The target is the TipAS antibiotic-recognition domain-containing protein of Enterococcus, or possibly one domain of it. The site is a mostly helical surface where hydrophobic side chains lie among acidic ones.

Target sequence: MDDEKYFVGELINLESDLAEKTKFLFEDLMDNSDKRIQLGEFRLAEVNSLKDKLDLFLKIKPEQQHTELLSLISFWERTFHEMKNVFEENDSNTSWMSSEYNNYQAQHVIVDEMIRTYYKSLKDE

The binder is a nanobody, starting as: EVQLVESGGGLVQPGGSLRLSCAASGFTFSDHFMSWVRQAPGKGLEWIGVILSSGLTKYNPSLKSLVTISRDNSKNTLYLQMNSLRAEDTATYYCARVSGLSLGYNVGELGIWGQGTTVTVSS

In silico complex, binder last:
Amino acid sequence: MDDEKYFVGELINLESDLAEKTKFLFEDLMDNSDKRIQLGEFRLAEVNSLKDKLDLFLKIKPEQQHTELLSLISFWERTFHEMKNVFEENDSNTSWMSSEYNNYQAQHVIVDEMIRTYYKSLKDE
Amino acid sequence: EVQLVESGGGLVQPGGSLRLSCAASGFTFSDHFMSWVRQAPGKGLEWIGVILSSGLTKYNPSLKSLVTISRDNSKNTLYLQMNSLRAEDTATYYCARVSGLSLGYNVGELGIWGQGTTVTVSS
Repeated sequence: MDDEKYFVGELINLESDLAEKTKFLFEDLMDNSDKRIQLGEFRLAEVNSLKDKLDLFLKIKPEQQHTELLSLISFWERTFHEMKNVFEENDSNTSWMSSEYNNYQAQHVIVDEMIRTYYKSLKDE
Repeated sequence: EVQLVESGGGLVQPGGSLRLSCAASGFTFSDHFMSWVRQAPGKGLEWIGVILSSGLTKYNPSLKSLVTISRDNSKNTLYLQMNSLRAEDTATYYCARVSGLSLGYNVGELGIWGQGTTVTVSS
């Protein structure tokens, strides 16, 4: 019981940090300027590192009720693919990246509430 | 003791409207997602929808135009508003609390149930 609350708390931290850093990367890539060139590589490495941590965490604690989280990860992966393309090609057309990011963000809002609500429910035990 | 108690059921004419209530006690209501389910006589359970702690809702697509789920966390109460009722909406209506790490998108994700309130839409 204490072990589950600890793991869910860490899931909140990892998922939230990934979402925040993904948002910063998205904003930098939407800014078609020297800032994109200067910061984009650093931010790509940063989000990829956080994603690797999340992937490792989920391998340690598989859950049968993770369908929505797996969907979130799939949206993130499509978003990251488009972000890499925008950065590597220095592409002024960001429409595909924006579309995938919107899908990811919509799922993130729902999954974030799910994980946090479950965490709170464990407190009352 | 964790309890969910539905009320507001009864006899209603076709085309009428009805609001069901579910009073929650014994747990921190605002920290849980809540759901409505119905069961027509002789039929299986039909998931109506879920409301998240934020108030965000998701509905069974076939019932979406008929129902509105809401909650008042200050009163520990869940509501189901039903409009334009038909004879086929005659059923026992249950409120339930979502359990586990889930969104409550199906009946199998619901843990604590009320005893139900019966709605009869007379022809």

Numbering runs sequentially along each chain, not by an antibody scheme, and all mutations are in the binder. Every structure and change in binding here comes from computation, not experiment.

Of the binder's three recognition loops, CDR1 starts near the target's Thr117, Lys120, Ser121 and Asp124, and CDR2 by its Glu113. CDR3 covers the target's Ile110, Met114, Ile115 and Tyr118, beside its His66 and Glu68.

## Trial 1: Positions 33 and 101

Phe33 in CDR1 rests on the target's Glu113, Met114 and Thr117, and Leu101 in CDR3 on its His66, Met114, Ile115 and Tyr118. What follows from Phe33 to Asp with Leu101 to Tyr?

The predicted effect is strongly negative, so the start remains the running best. No reliable pose emerges. Aspartate may repel the target's Glu113, and tyrosine may fit leucine's place poorly.

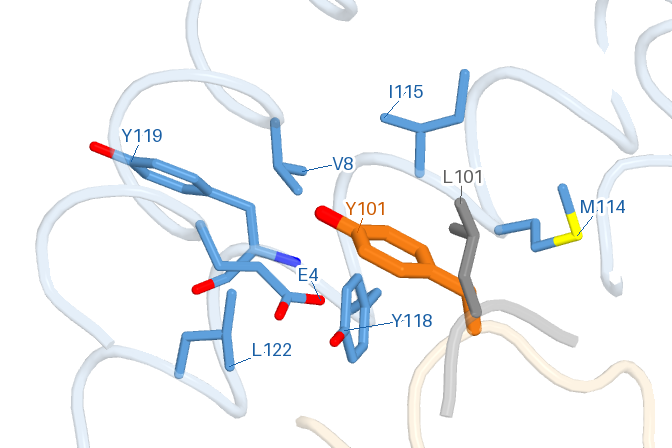
Leu101 to Tyr, overlaid on the earlier pose, with the old side chain gray, the new one orange, and target residues including Met114, Ile115 and Tyr118 blue. In every panel, a dashed line is a polar contact in that particular model; some don't hold up in repeat predictions, and the text doesn't count them.

## Trial 2: Positions 102 and 105

In CDR3, Ser102 grazes the target's Met114, and Tyr105 its Glu68 and Ile110. How do Ser102 to Gly and Tyr105 to Glu fare?

This design is predicted to bind better and becomes the running best. Gly102 brushes the target's His66 and Met114, while Glu105 sits near its like-charged Glu68. The pose shifts: binder Lys58 gains a salt bridge to target Glu68, binder Glu109 hydrogen-bonds to target His66, and CDR1 loses contacts with target Lys120 and Asp124. The new pairings may outweigh the repulsion, though neither mutation can be credited alone.

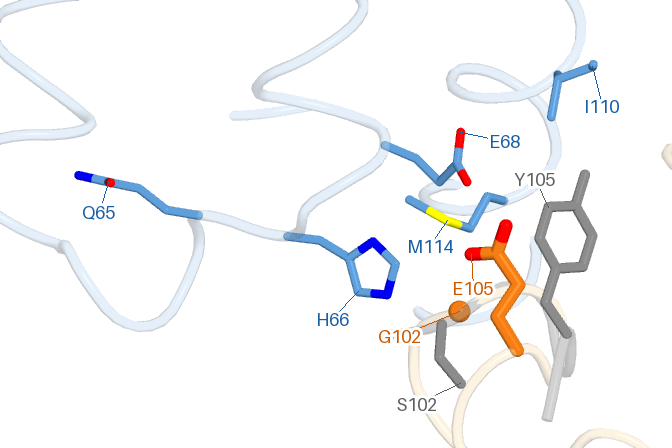
Ser102 to Gly and Tyr105 to Glu, with target His66, Glu68, Ile110 and Met114.

## Trial 3: Positions 54 and 103

Ser54 in CDR2 hydrogen-bonds to the target's Glu113, and Leu103 in CDR3 lies against its Glu68, Ile110 and Met114. What do Ser54 to Arg and Leu103 to Met do?

The variant is predicted to bind far worse and cannot be placed with confidence. Despite its complementary charge, arginine may be too long to replace serine's close hydrogen bonding, and flexible methionine may pack less snugly.

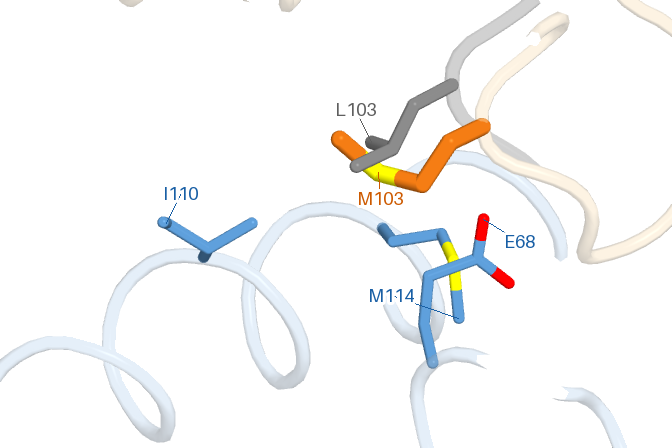
Leu103 to Met, with target Glu68, Ile110 and Met114.

## Trial 4: Positions 33 and 109

Phe33 covers the target's Glu113, Met114 and Thr117, while Glu109 in CDR3 hydrogen-bonds to its His66. What about Phe33 to Arg with Glu109 to His?

A large negative effect is predicted, with no dependable pose. Burying arginine's charge beside the target's Met114 could be costly, as could changing its His66's bonding partner.

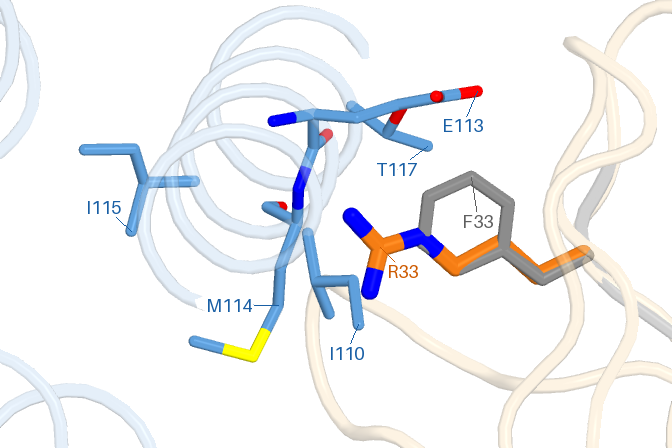
Phe33 to Arg, overlaid on the earlier pose, with target Glu113, Met114 and Thr117.

## Trial 5: Positions 33 and 105

Phe33 still meets the target's Glu113, Met114 and Thr117, and Glu105 lies near its Glu68. What comes of Phe33 to Ala and Glu105 to Arg?

The predicted effect is positive, and both mutations carry forward. Ala33 only skims the target's Thr117. Arg105 forms a salt bridge with target Glu68 as binder Lys58 loses its own. CDR1 gains packing against target Lys120 and Ser121, while binder Ser53 loses a backbone hydrogen bond to target Glu113. The aromatic ring appears dispensable, but either mutation could supply the gain.

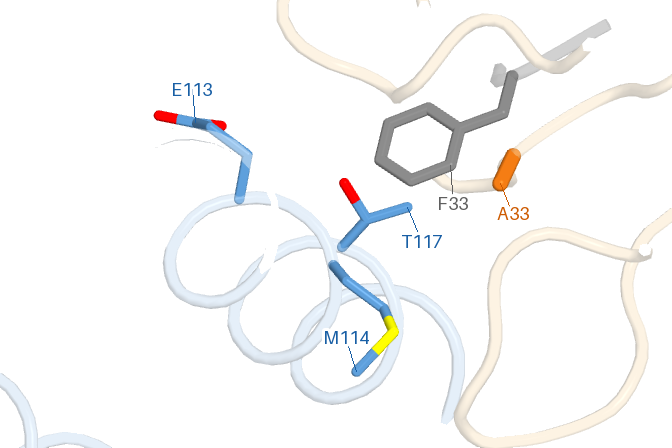
Phe33 to Ala, with target Glu113, Met114 and Thr117.

## Trial 6: Positions 100 and 105

Gly100 in CDR3 lightly contacts the target's Tyr118, and Arg105 pairs with its Glu68. How does the design respond to Gly100 to Glu and Arg105 to Asn?

It is predicted to bind much worse, and its placement is uncertain. Neutral asparagine cannot keep the salt bridge, and glutamate may crowd a spot where glycine needs almost no room.

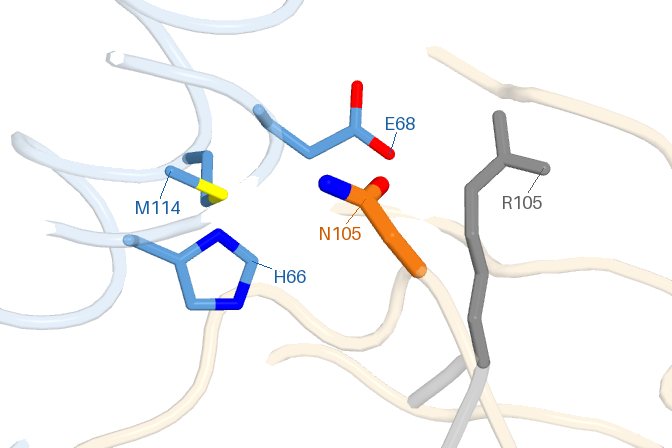
Arg105 to Asn, overlaid on the earlier pose, with target His66, Glu68 and Met114.

## Trial 7: Positions 28 and 57

Thr28 in CDR1 just reaches the target's Asp124, while Thr57 in CDR2 has no lasting target contact. What is the effect of Thr28 to Asn with Thr57 to Ile?

The predicted effect is negative. Asn28 still grazes the target's Asp124, and Ile57 finds no steady partner. Binder His32 gains packing against target Asp124, but binder Leu52 loses it against target Met114. That hydrophobic loss may matter, since contacts at the mutated positions explain little.

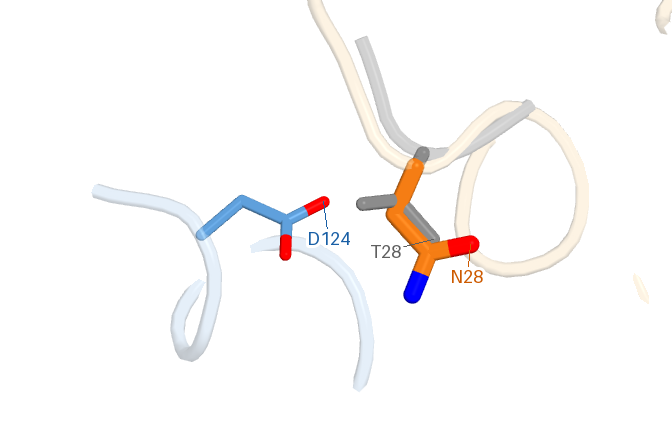
Thr28 to Asn, with target Asp124.

## Trial 8: Positions 52 and 102

Leu52 in CDR2 leans on the target's Glu113 and Met114, and Gly102 brushes its His66 and Met114. Where do Leu52 to Arg and Gly102 to Trp lead?

The pair is predicted to bind far worse, without a trustworthy pose. Arginine brings charge to a partly hydrophobic contact, and tryptophan may be too bulky for this stretch of CDR3.

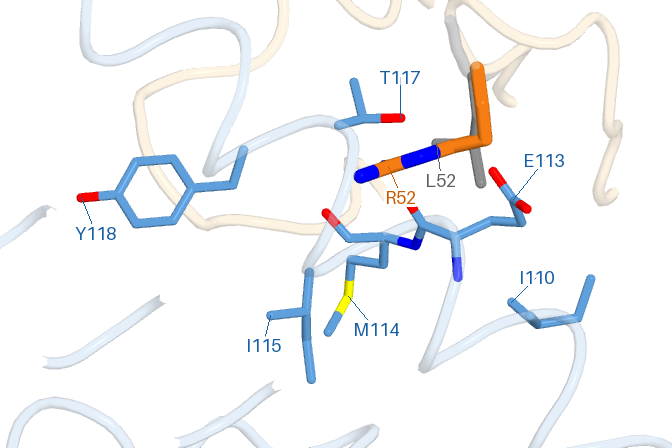
Leu52 to Arg, overlaid on the earlier pose, with target Glu113, Met114 and Thr117.

## Trial 9: Positions 53 and 102

Ser53 in CDR2 sits against the target's Thr117 and hydrogen-bonds to both it and Lys120. Gly102 skims target His66 and Met114. What happens with Ser53 to Thr and Gly102 to Leu?

The predicted effect is sharply negative, and the new contacts cannot be read reliably. Threonine keeps a hydroxyl, but its extra methyl may disturb the bonding geometry. Leucine may also crowd CDR3.

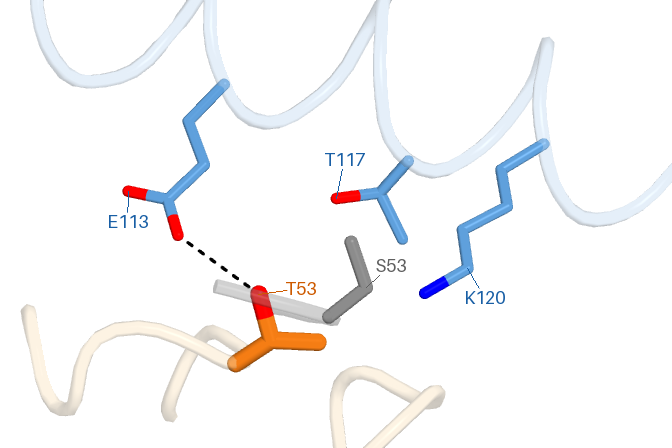
Ser53 to Thr, with target Glu113, Thr117 and Lys120.

## Trial 10: Positions 57 and 101

Thr57 has no steady target partner. Leu101 nestles among the target's His66, Met114, Ile115 and Tyr118, with a backbone hydrogen bond to that histidine. How do Thr57 to Ile and Leu101 to Ser fare?

Much worse binding is predicted, with no convincing pose. Small, polar serine probably leaves the hydrophobic patch uncovered, although Ile57, also present in trial 7, may contribute.

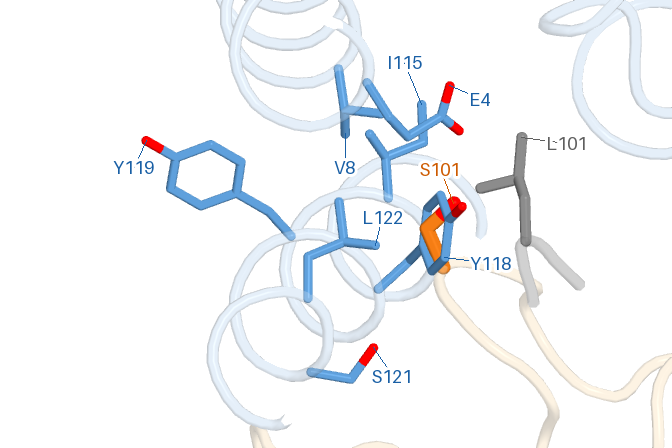
Leu101 to Ser, overlaid on the earlier pose, with target Ile115 and Tyr118.

## Trial 11: Positions 32 and 105

His32 in CDR1 touches the target's Ser121 and hydrogen-bonds to its Asp124, while Arg105 bridges to its Glu68. What do His32 to Trp and Arg105 to Gly bring?

They bring a strongly negative predicted effect and an unresolved pose. Tryptophan may not fit histidine's space, and glycine gives up the salt bridge while perhaps loosening the loop.

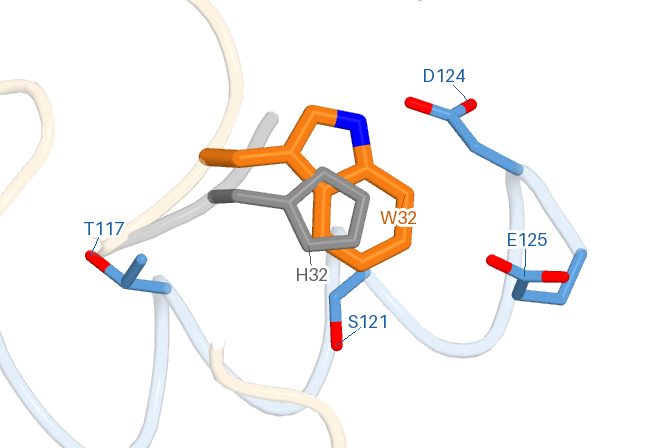
His32 to Trp, with target Thr117, Ser121, Asp124 and Glu125.

## Trial 12: Positions 52 and 103

Leu52 contacts the target's Glu113 and Met114, and Leu103 its Glu68, Ile110 and Met114. What results from Leu52 to His with Leu103 to Arg?

This variant is predicted to bind far worse and finds no reliable placement. Both replacements are more polar, so any attraction to nearby acids probably fails to repay lost hydrophobic packing around target Met114.

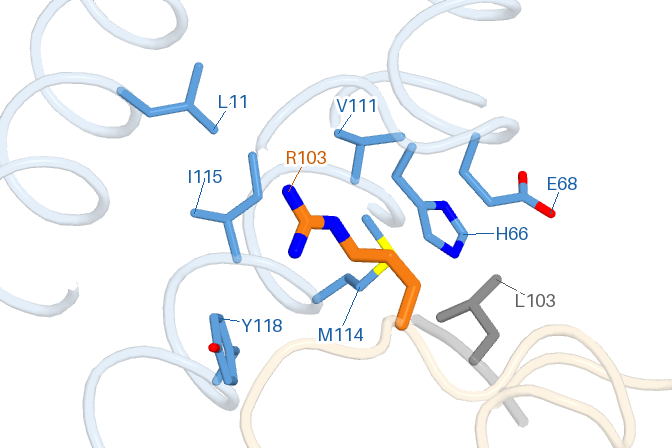
Leu103 to Arg, overlaid on the earlier pose, with target His66, Glu68 and Met114.

## Trial 13: Positions 31 and 101

Asp31 in CDR1 lies against the target's Lys120, near its like-charged Asp124. Leu101 meets target His66, Met114, Ile115 and Tyr118. What about Asp31 to Ser and Leu101 to Val?

The predicted effect is large and negative, leaving the pose in doubt. Valine is hydrophobic but shorter and may not reach the patch. Serine removes a possible repulsion, but also any attraction to target Lys120.

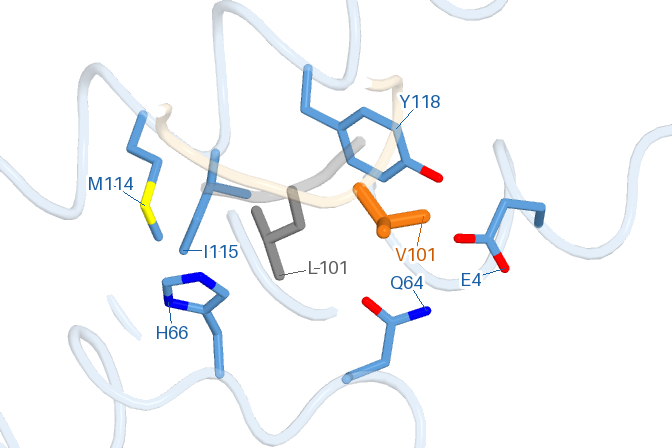
Leu101 to Val, overlaid on the earlier pose, with target His66, Met114, Ile115 and Tyr118.

## Trial 14: Positions 101 and 102

Leu101 fills the space by the target's His66, Met114, Ile115 and Tyr118, and Gly102 grazes its His66 and Met114. What follows from Leu101 to Phe and Gly102 to Ser?

The design is predicted to bind worse. Phe101 keeps leucine's contacts and adds target Leu69, Ser102 brushes only target Met114, and binder Glu109 loses its hydrogen bond to target His66. The larger side chains may strain the loop, so wider contact need not mean a better fit.

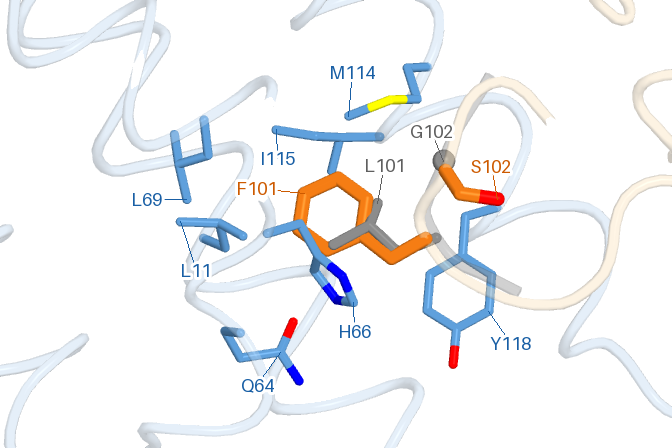
Leu101 to Phe and Gly102 to Ser, with target His66, Leu69, Met114 and Tyr118.

## Trial 15: Positions 105 and 108

Arg105 forms a salt bridge with the target's Glu68, while Gly108, also in CDR3, makes no consistent target contact. How do Arg105 to Glu and Gly108 to Asp fare?

The predicted effect is positive, making this the running best. Glu105 again lies near target Glu68, and Asp108 has no steady target partner. Binder Lys58 regains its bridge to that Glu68, binder His32 packs against target Asp124, and binder Leu101 loses its backbone bond to target His66. Lysine apparently can take over arginine's role, but the gain cannot be assigned to either mutation alone.

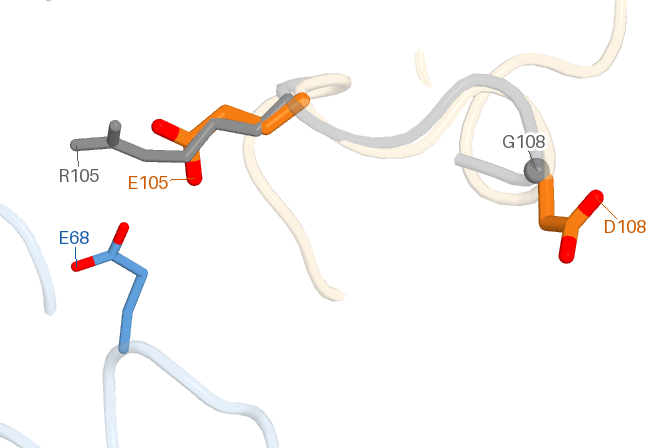
Arg105 to Glu and Gly108 to Asp, with target Glu68.

## Trial 16: Positions 101 and 105

Leu101 now touches the target's Gln64 as well as its His66, Met114, Ile115 and Tyr118. Glu105 neighbors target Glu68. What do Leu101 to Tyr and Glu105 to Asp do?

The result is predicted to bind far worse. Tyr101 keeps the packing and adds a hydrogen bond to target Gln64, while Asp105 has no steady contact. Binder His32 and Leu52 lose their packing against target Asp124 and Met114, respectively. The ring may nudge the other loops away, though the contacts hardly explain so large a drop.

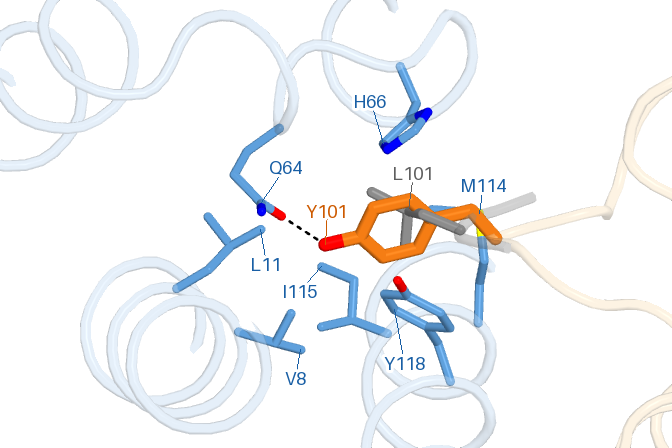
Leu101 to Tyr, with target Gln64, His66, Met114, Ile115 and Tyr118.

## Trial 17: Positions 101 and 103

Leu101 and Leu103 share the target's Met114, with the former also on its Ile115 and Tyr118 and the latter on its Glu68 and Ile110. What comes of Leu101 to Met and Leu103 to His?

A strongly negative effect is predicted, and no pose is credible. Methionine lacks leucine's branched shape and histidine is more polar, so either could spoil the packing.

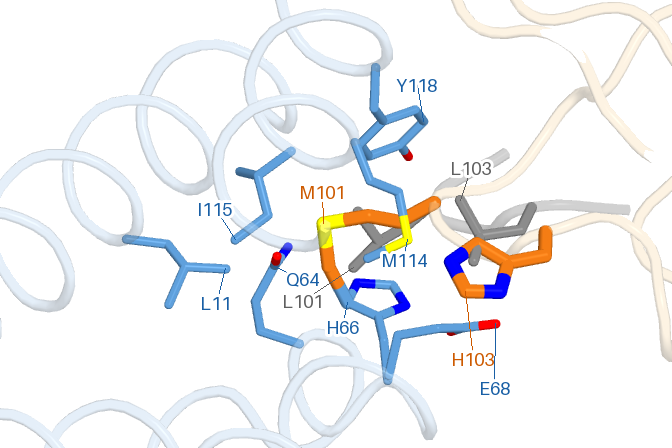
Leu101 to Met and Leu103 to His, with target Glu68, Met114, Ile115 and Tyr118.

## Trial 18: Positions 102 and 109

Gly102 skims the target's His66 and Met114, and Glu109 hydrogen-bonds to that histidine. What happens with Gly102 to Ser and Glu109 to Asn?

The predicted effect is about neutral, and the running best stays. Ser102 grazes target Glu68 and Met114, while Asn109 has no lasting partner. Binder Leu56 gains packing against target Glu113, and binder Leu103 a backbone hydrogen bond to target Glu68. These may offset the loss of the binder's Lys58 salt bridge and of CDR1 contacts with target Asp124.

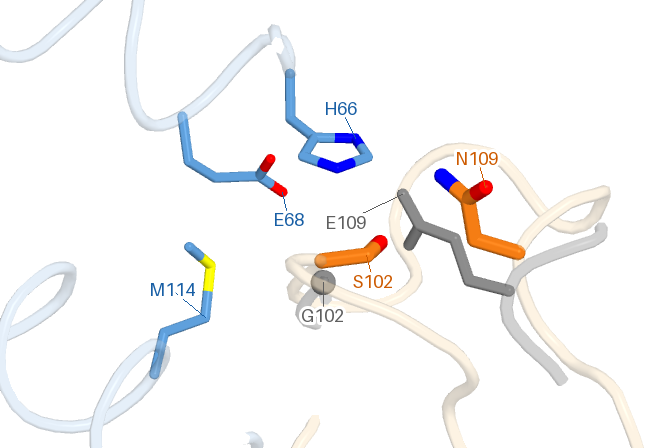
Gly102 to Ser and Glu109 to Asn, with target His66, Glu68 and Met114.

## The design and its interface

The overall best comes from trial 15 and carries Phe33 to Ala, Ser102 to Gly, Tyr105 to Glu and Gly108 to Asp. It is predicted to bind far better than the start, with moderate confidence in the modelled interface.

Final sequence: EVQLVESGGGLVQPGGSLRLSCAASGFTFSDHAMSWVRQAPGKGLEWIGVILSSGLTKYNPSLKSLVTISRDNSKNTLYLQMNSLRAEDTATYYCARVSGLGLGENVDELGIWGQGTTVTVSS

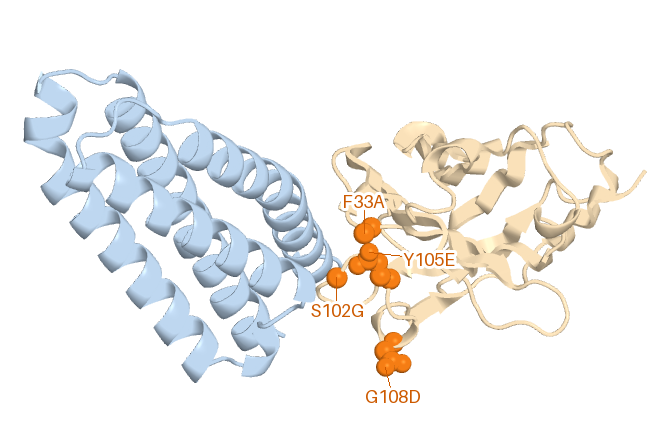
The final complex, with the target pale blue, the binder pale orange, and side chains that differ from the start as orange spheres.

Because mutations come in pairs, preferences at single positions are inferences. The predictions favor leucines at binder positions 101 and 103, covering the target's Ile110, Met114, Ile115 and Tyr118, with support from binder Leu52. They favor small residues at 33, 100 and 102, and serines at 53 and 54 for hydrogen bonds to the target's Glu113, Thr117 and Lys120. The binder's polar Thr28, Asp31 and His32 hold the edge around target Ser121 and Asp124.

Each improved design gives target Glu68 a positive partner, binder Lys58 or Arg105, and target His66 a hydrogen bond from binder Glu109, although other contacts seem able to compensate. The predictions argue against bulk at 102, polar or charged replacements at 52 and 103, and, most consistently, replacing Leu101, even with another hydrophobic side chain.